Researcher: A histidine on a helix, with leucines nearby and charged loops alongside, marks this site on a C2 domain-containing protein from Mortierellaceae. The binder is a nanobody, and residues are numbered sequentially along each chain, without an antibody scheme.

Target: MGEKSLHILARHANSLEDVETAGKNDPLVVVTLDLEDKPSWKKSSVKNNAGTNVEWDEVLVLDNYDHSRHHNLYVDVLDKEKTANAVIGYCTIPLHQVIDAGGQLKAKFDLYNKDGKEKGTISLTLTIVNTSESGDNHDNDGPESKGLSTNDQKHQDHIKSLVLKEHGADAAALLGVAGALFLAGSAMRSKPKKEKN

Starting nanobody: QVQLVESGGGLVQAGGSLRLSCAASGSISSSDLVGWYRQAPGKQRELVAAILLDTITAYADSVKGRFTLSRDNAKNTVYLQMNSLKPEDTAVYYCNVRNRGSYWGQGTQVTVSS

Predicted starting complex, target first:
């Protein structure tokens, strides 16, 4: 049994929500099979000043794909910021579509904005690849189909944590939100220090 | 950019009620941090009530149980229902929306007579 990978050609996105108060979005794509495993997340380059229509044409590789455990691809479209990236849109892609398409699906997927409303699209080519395969067949010349996407509850909860992070630690304190919801610096979180002043 | 206009302030007797409205000129989102603040003469502006994602709320201890924040995102409007008003609630009340920027209204005066 060879290891498998999911290859995501992030082709482009269109009609994205504009999340800048001034200027244009600086979009990037983040993909994962496991929202809680941050080291597994893969991201595209940032396209500065692209606004609401952007092309990446970049392949992102998620290793250790297992169709019996990984049922969804989680896709975030973020706007690059100095401290915490803003959420432009997101979608959950059920991976049975790729299997049903014979291991490669070239499709356009609807995105959801932070309010959970449909806004914009992302065009991807998804390919299941055996790790030992040579050659990079990440795309095809065929037409783009309409893909199925959802806003899965686990994904929505992840987006809510990103939104809280956008507002920063002082806003979390203002709202009285426990540190469990505030994920900024979670990887650097150590045991609580003994109180000293 | 978002412009905010408060309304609904005025003079009311202690024990009375007022409903403040904050109309936004642009879209507001459940992901925006929306709140009401107040400032009495000679005092710093203080939080009265705030909401994020329709589910995360905060109220100042002095107003809990008396004030209720609500929002209607379809109408781009935020409300503050103020019941059982006290003279110490006298202040200018400001609506605030925070996203990438921070936007304030001009304020509406609430005066509670004893």
């Amino acid at each position: 049994m060879g290891e498998k990978s999911l290859h995501i050609l992030a082709r482009h996105a269109n009609s994205l929500e504009d999340v800048e108060t001034a200027g244009k979005n600086d979009p990037l794509v983040v993909v994962t099979l496991d929202l809680e495993d941050k080291p597994s997340w893969k991201k595209s380059s940032v396209k500065n000043n692209a606004g609401t229509n952007v092309e990446w044409d970049e392949v992102l590789v998620l290793d250790n794909y297992d169709h019996s455990r990984h049922h969804n691809l989680y896709v975030d479209v973020l706007d690059k910021e100095k401290t915490a990236n803003a959420v432009i849109g997101y979608c959950t892609i059920p991976l049975h579509q790729v299997i049903d398409a014979g291991g490669q699906l070239k499709a356009k997927f609807d995105l959801y904005n932070k309010d959970g409303k449909e806004k914009g699209t992302i065009s991807l080519t998804l390919t299941i690849v055996n790790t030992s395969e040579s050659g990079d067949n990440h795309d095809n010349d065929g037409p783009e189909s309409k893909g199925l996407s959802t806003n899965d509850q686990k994904h929505q909860d992840h987006i809510k944590s990103l939104v809280l992070k956008e507002h920063g630690a002082d806003a979390a304190a203002l709202l009285g939100v426990a540190g469990a919801l505030f994920l900024a610096g979670s990887a650097m979180r150590s045991k609580p220090k003994k109180e000293k002043n | 950019q978002v412009q905010l206009v408060e309304s609904g302030g005025g003079l009311v007797q202690a024990g009375g009620s007022l409903r403040l409205s904050c109309a936004a000129s642009g879209s507001i989102s459940s992901s925006d941090l929306v709140g009401w603040y107040r400032q009495a003469p000679g005092k710093q502006r203080e939080l009265v009530a705030a909401i994020l994602l329709d589910t995360i709320t905060a109220y100042a201890d002095s107003v809990k149980g008396r004030f209720t924040l609500s929002r209607d995102n379809a109408k781009n409007t935020v409300y503050l229902q103020m019941n059982s008003l006290k003279p110490e609630d006298t202040a200018v009340y400001y609506c605030n929306v925070r996203n990438r920027g921070s936007y304030w209204g001009q304020g509406t005066q609430v005066t509670v007579s004893s």

Modeller: That histidine is the target's H167. Both the structures and the binding outcomes we discuss are computed, not measured. Each variant is compared with the baseline, the best design up to that point.

Researcher: What does S31R do in the nanobody's CDR1?

Modeller: It is computed to be unfavorable. S31 nestles against the target's K114 and V163, and its backbone hydrogen-bonds to H167. With arginine, the complex has no reliable placement. A long side chain probably cannot fit this close approach.

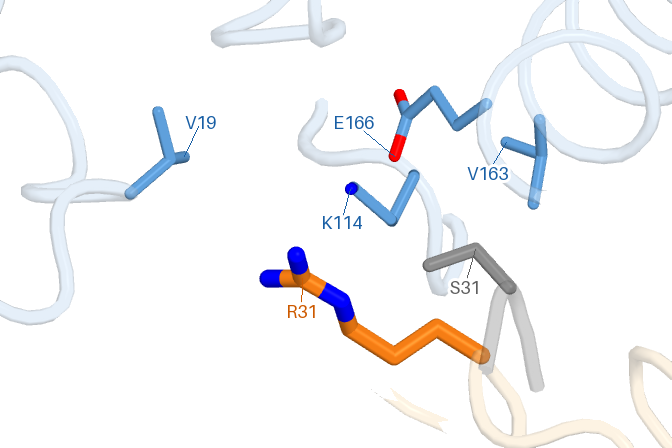
S31R near target K114 and V163, with the old side chain gray, the new one orange and target residues blue. The close-ups each come from a single predicted structure, whose polar contacts are dashed; only those that persist from model to model count as bonds in the text.

Researcher: And L53D, in CDR2?

Modeller: That variant is expected to be a much weaker binder. L53 rests on the target's K160 and V163, while the aspartate version has no dependable pose. A nearby lysine might seem to invite an acid, but the leucine probably uses its hydrocarbon stem, which aspartate covers poorly.

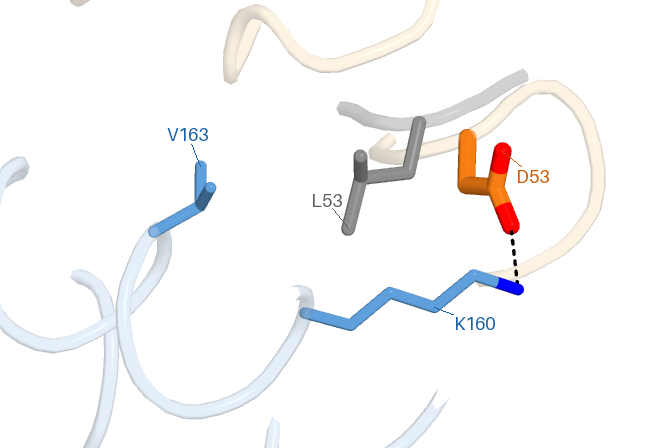
L53D beside target K160 and V163.

Researcher: What about Y103N, in CDR3?

Modeller: A weaker binder is expected. Y103 only grazes the target's T21, yet asparagine leaves the docking uncertain. So faint a contact does not explain the loss.

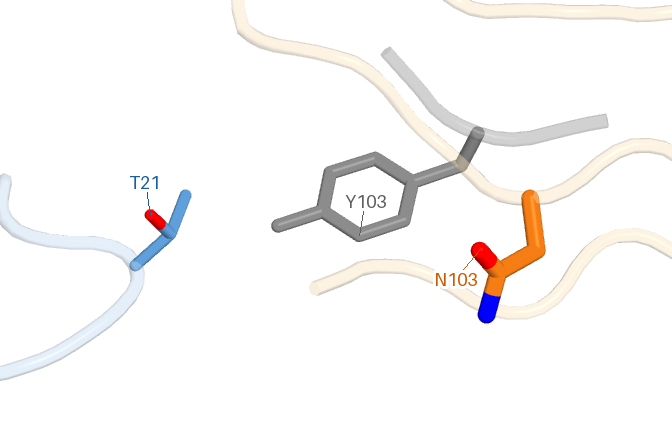
Y103N near target T21, with the variant laid onto the baseline pose.

Researcher: How does S29D fare in CDR1?

Modeller: The substitution is computed to be unfavorable. S29 hydrogen-bonds to the target's D115, and the variant finds no convincing position. Aspartate likely replaces a hydrogen-bond donor with a charge that repels D115.

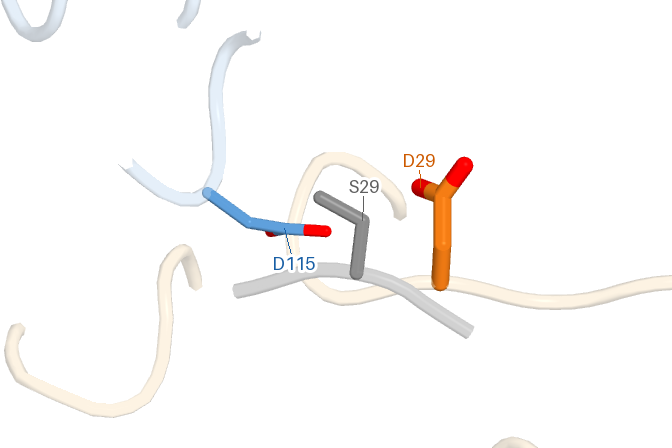
S29D beside target D115.

Researcher: What happens with L33D, in the same loop?

Modeller: It is computed to be strongly unfavorable. L33 lies against the target's H167 and L175; with aspartate, the arrangement becomes unreliable. Burying a carboxylate there would probably cost it its water without supplying a good partner.

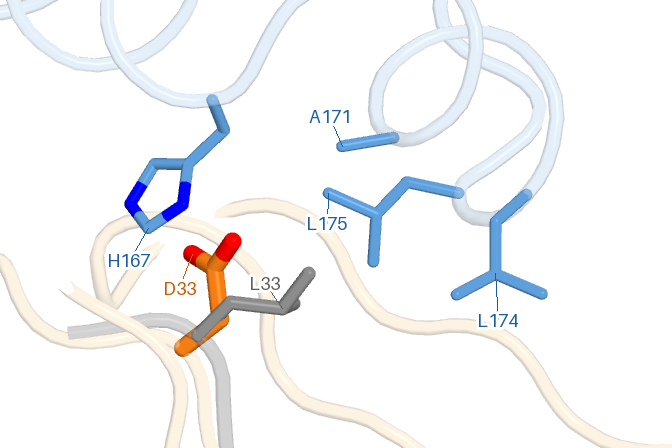
L33D with target H167, A171, L174 and L175, the variant laid onto the baseline pose.

Researcher: And N99I, in CDR3?

Modeller: Expect a weaker binder. N99 just brushes the target's T21 and H167, and isoleucine yields no trustworthy pose. Loop shape may matter, but the contacts leave the cause open.

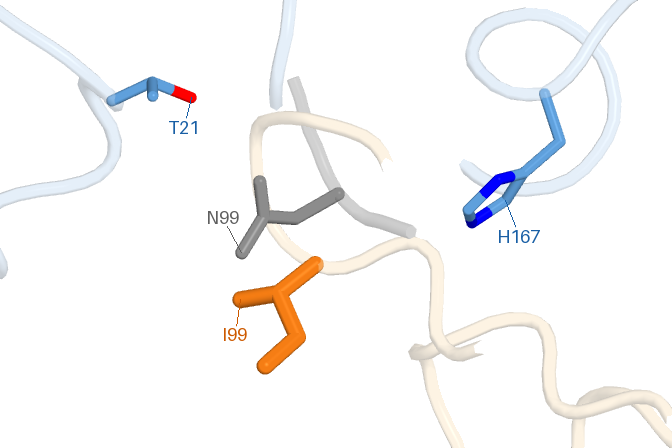
N99I near target T21 and H167.

Researcher: What does S30N do in CDR1?

Modeller: This is computed to be favorable, and it becomes the baseline. S30 hydrogen-bonds to the target's D115 through both backbone and side chain, whereas N30 keeps only the backbone bond. The nanobody also shifts, so the gain may come from its overall seating; the local contacts do not account for it.

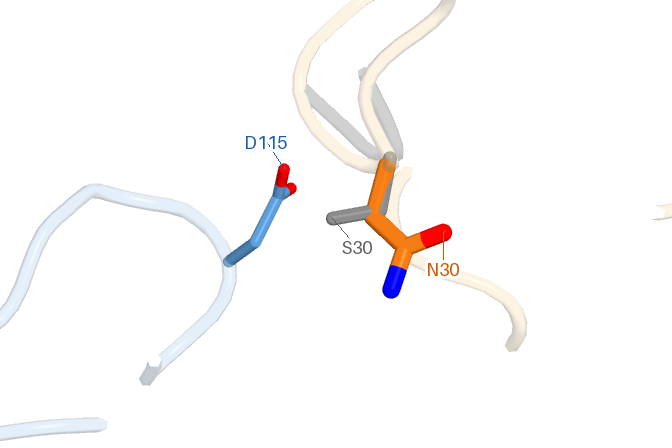
S30N beside target D115, with the old binder laid onto the new pose.

Researcher: With N30 in place, what about I56W in CDR2?

Modeller: The variant is expected to be a stronger binder, so W56 is carried forward too. Isoleucine reaches only the target's L175, while tryptophan spreads across K160, L164, L175 and V177. The pose moves, and the nanobody's S31 loses touch with target V163. Covering more nonpolar surface with the broad indole ring plausibly outweighs that loss.

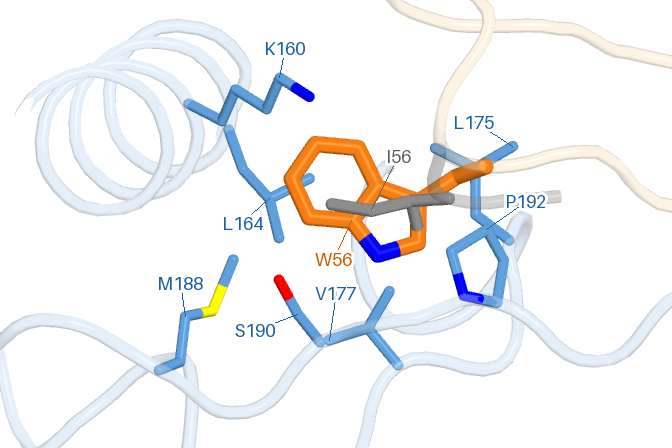
I56W with target K160, L164, L175 and V177.

Researcher: How does L33Y compare with that baseline?

Modeller: A much weaker binder is expected. L33 now fits against the target's H167, A171 and L175, and tyrosine leaves no credible docking. Taken with the aspartate result, this suggests a snug, nonpolar spot that accepts neither a charge nor a bulky ring.

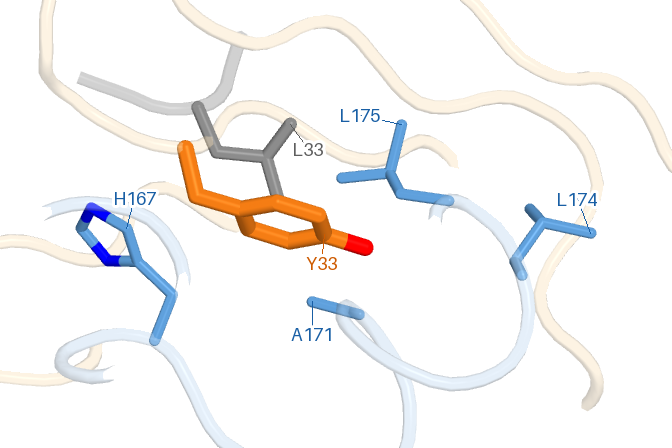
L33Y with target H167, A171, L174 and L175.

Researcher: What about R100K, in CDR3?

Modeller: It is computed to be about neutral, and the baseline keeps arginine. R100 forms salt bridges with the target's E20, D79 and E81, and leans on T21 and E81. Lysine retains the T21 contact and the E81 bridge. A long, positive side chain seems sufficient, even without the whole network.

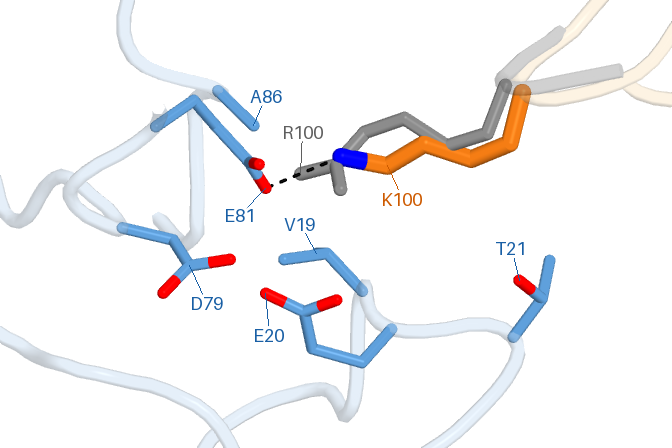
R100K among target E20, T21, D79 and E81.

Researcher: And S31R, now alongside N30 and W56?

Modeller: Here it is computed to be strongly unfavorable. In this baseline, S31 touches the target's K114, and its backbone hydrogen-bonds to D115 and H167. Arginine again leaves the placement unresolved, so the shifted pose apparently offers it no more room.

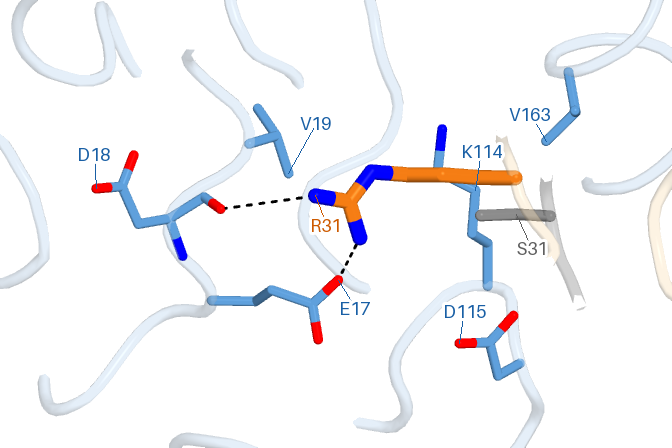
S31R near target K114, D115 and V163.

Researcher: What does R100T do?

Modeller: That variant is expected to be a weaker binder. Threonine hydrogen-bonds to the target's T21 but gives up arginine's salt bridges to E20, D79 and E81. Since lysine is tolerated, the likely shortfall is reach, positive charge or both.

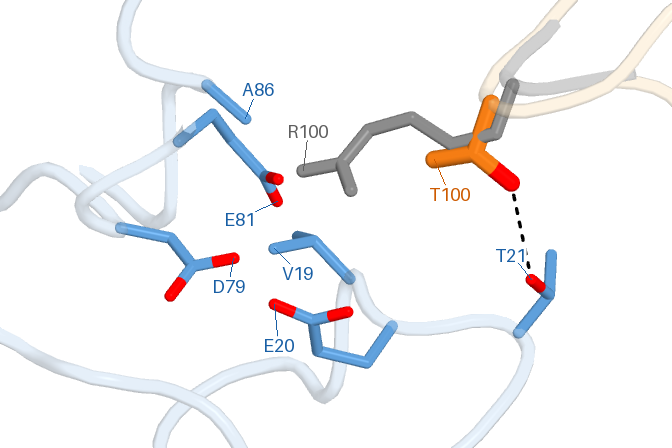
R100T among target E20, T21, D79 and E81.

Researcher: How does L53Y fare in CDR2?

Modeller: A stronger binder is expected, and Y53 joins N30 and W56 in the baseline. Tyrosine preserves leucine's packing on the target's K160 and V163 and adds a hydrogen bond to the K114 backbone. Unlike aspartate, it offers a nonpolar face with a polar tip, which probably suits this spot.

Elsewhere, the nanobody's S31 gains a side-chain hydrogen bond to target D115. Its R100 loses the salt bridges to target E20 and D79 and the packing on E81, instead resting on E20 and bonding to its backbone. The gain may therefore not be purely local.

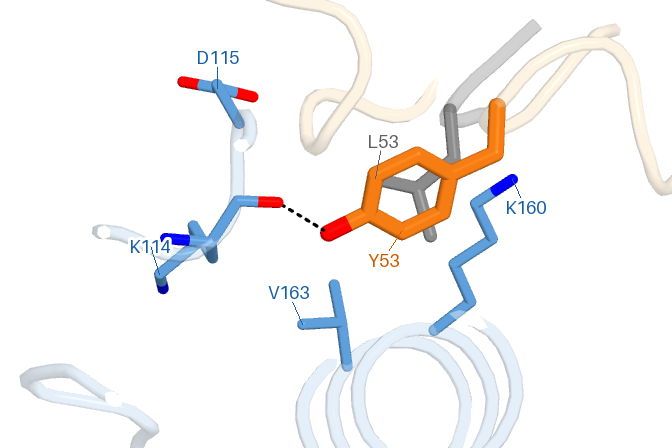
L53Y with target K114, D115, K160 and V163.

Researcher: What about S31D on that baseline?

Modeller: The substitution is computed to be strongly unfavorable. S31 touches the target's K114, bonds to D115 and H167 through its backbone, and bonds to D115 through its hydroxyl. The aspartate version cannot be placed with confidence, perhaps because D115 repels it. With either charge faring poorly, the position seems to need something small and neutral.

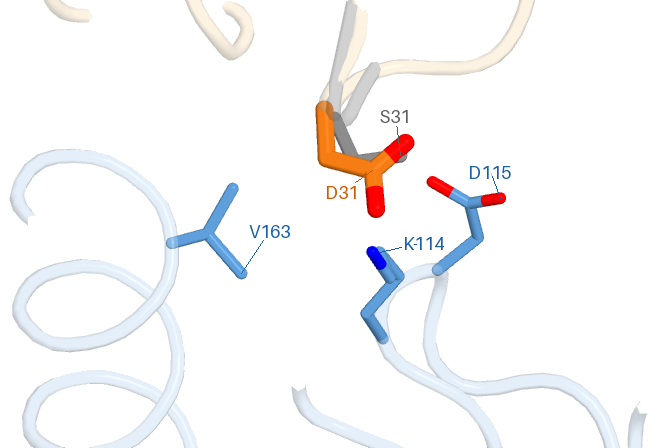
S31D near target K114, D115 and V163, with the variant laid onto the baseline pose.

Researcher: And G101R, in CDR3?

Modeller: Binding is expected to be essentially unchanged, so glycine stays. G101 has no lasting contact with the target, while arginine rests against T21. That extra touch apparently adds little.

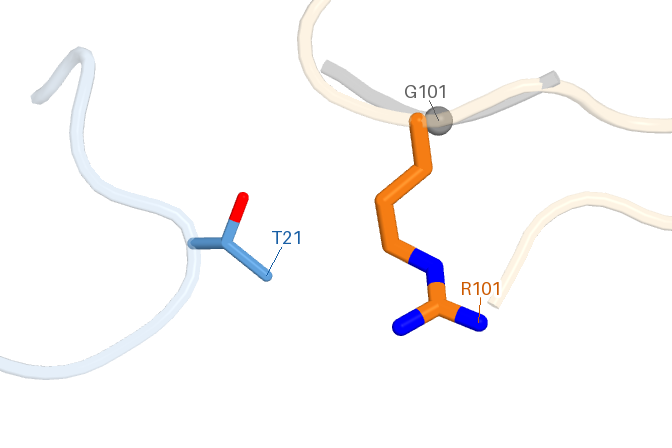
G101R beside target T21.

Researcher: Which design comes out best overall?

Modeller: The one carrying S30N, I56W and L53Y. It is expected to be a much stronger binder than the starting nanobody, and its interface is predicted with confidence.

Final nanobody: QVQLVESGGGLVQAGGSLRLSCAASGSISNSDLVGWYRQAPGKQRELVAAILYDTWTAYADSVKGRFTLSRDNAKNTVYLQMNSLKPEDTAVYYCNVRNRGSYWGQGTQVTVSS

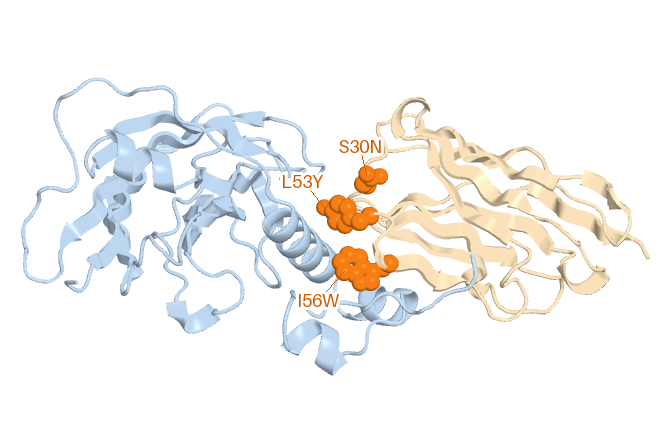
The whole final complex, with the target pale blue, the binder pale orange and side chains that differ from the start as orange spheres.

Researcher: What does this target want from a binder?

Modeller: The predictions favor nonpolar coverage of its helical surface, edged with polar contacts. On the binder, that means leucine at 33 against target H167, A171 and L175, tryptophan at 56 across the patch around L164 and L175, and tyrosine at 53 reaching the K114 backbone. The binder's Y37, L47, L52 and A58 complete the packing, and R98 pairs with target D170, though no variant probes these positions.

In CDR1, they favor small, neutral serines at 29 and 31 beside target D115, with asparagine at 30. In CDR3, they favor a long, positive side chain at 100 near the target's acidic E20 loop, and keeping N99 and Y103 despite their faint contacts. They argue against aspartate at binder positions 29, 31, 33 and 53, arginine at 31, a bulky ring at 33, and a short, neutral side chain at 100.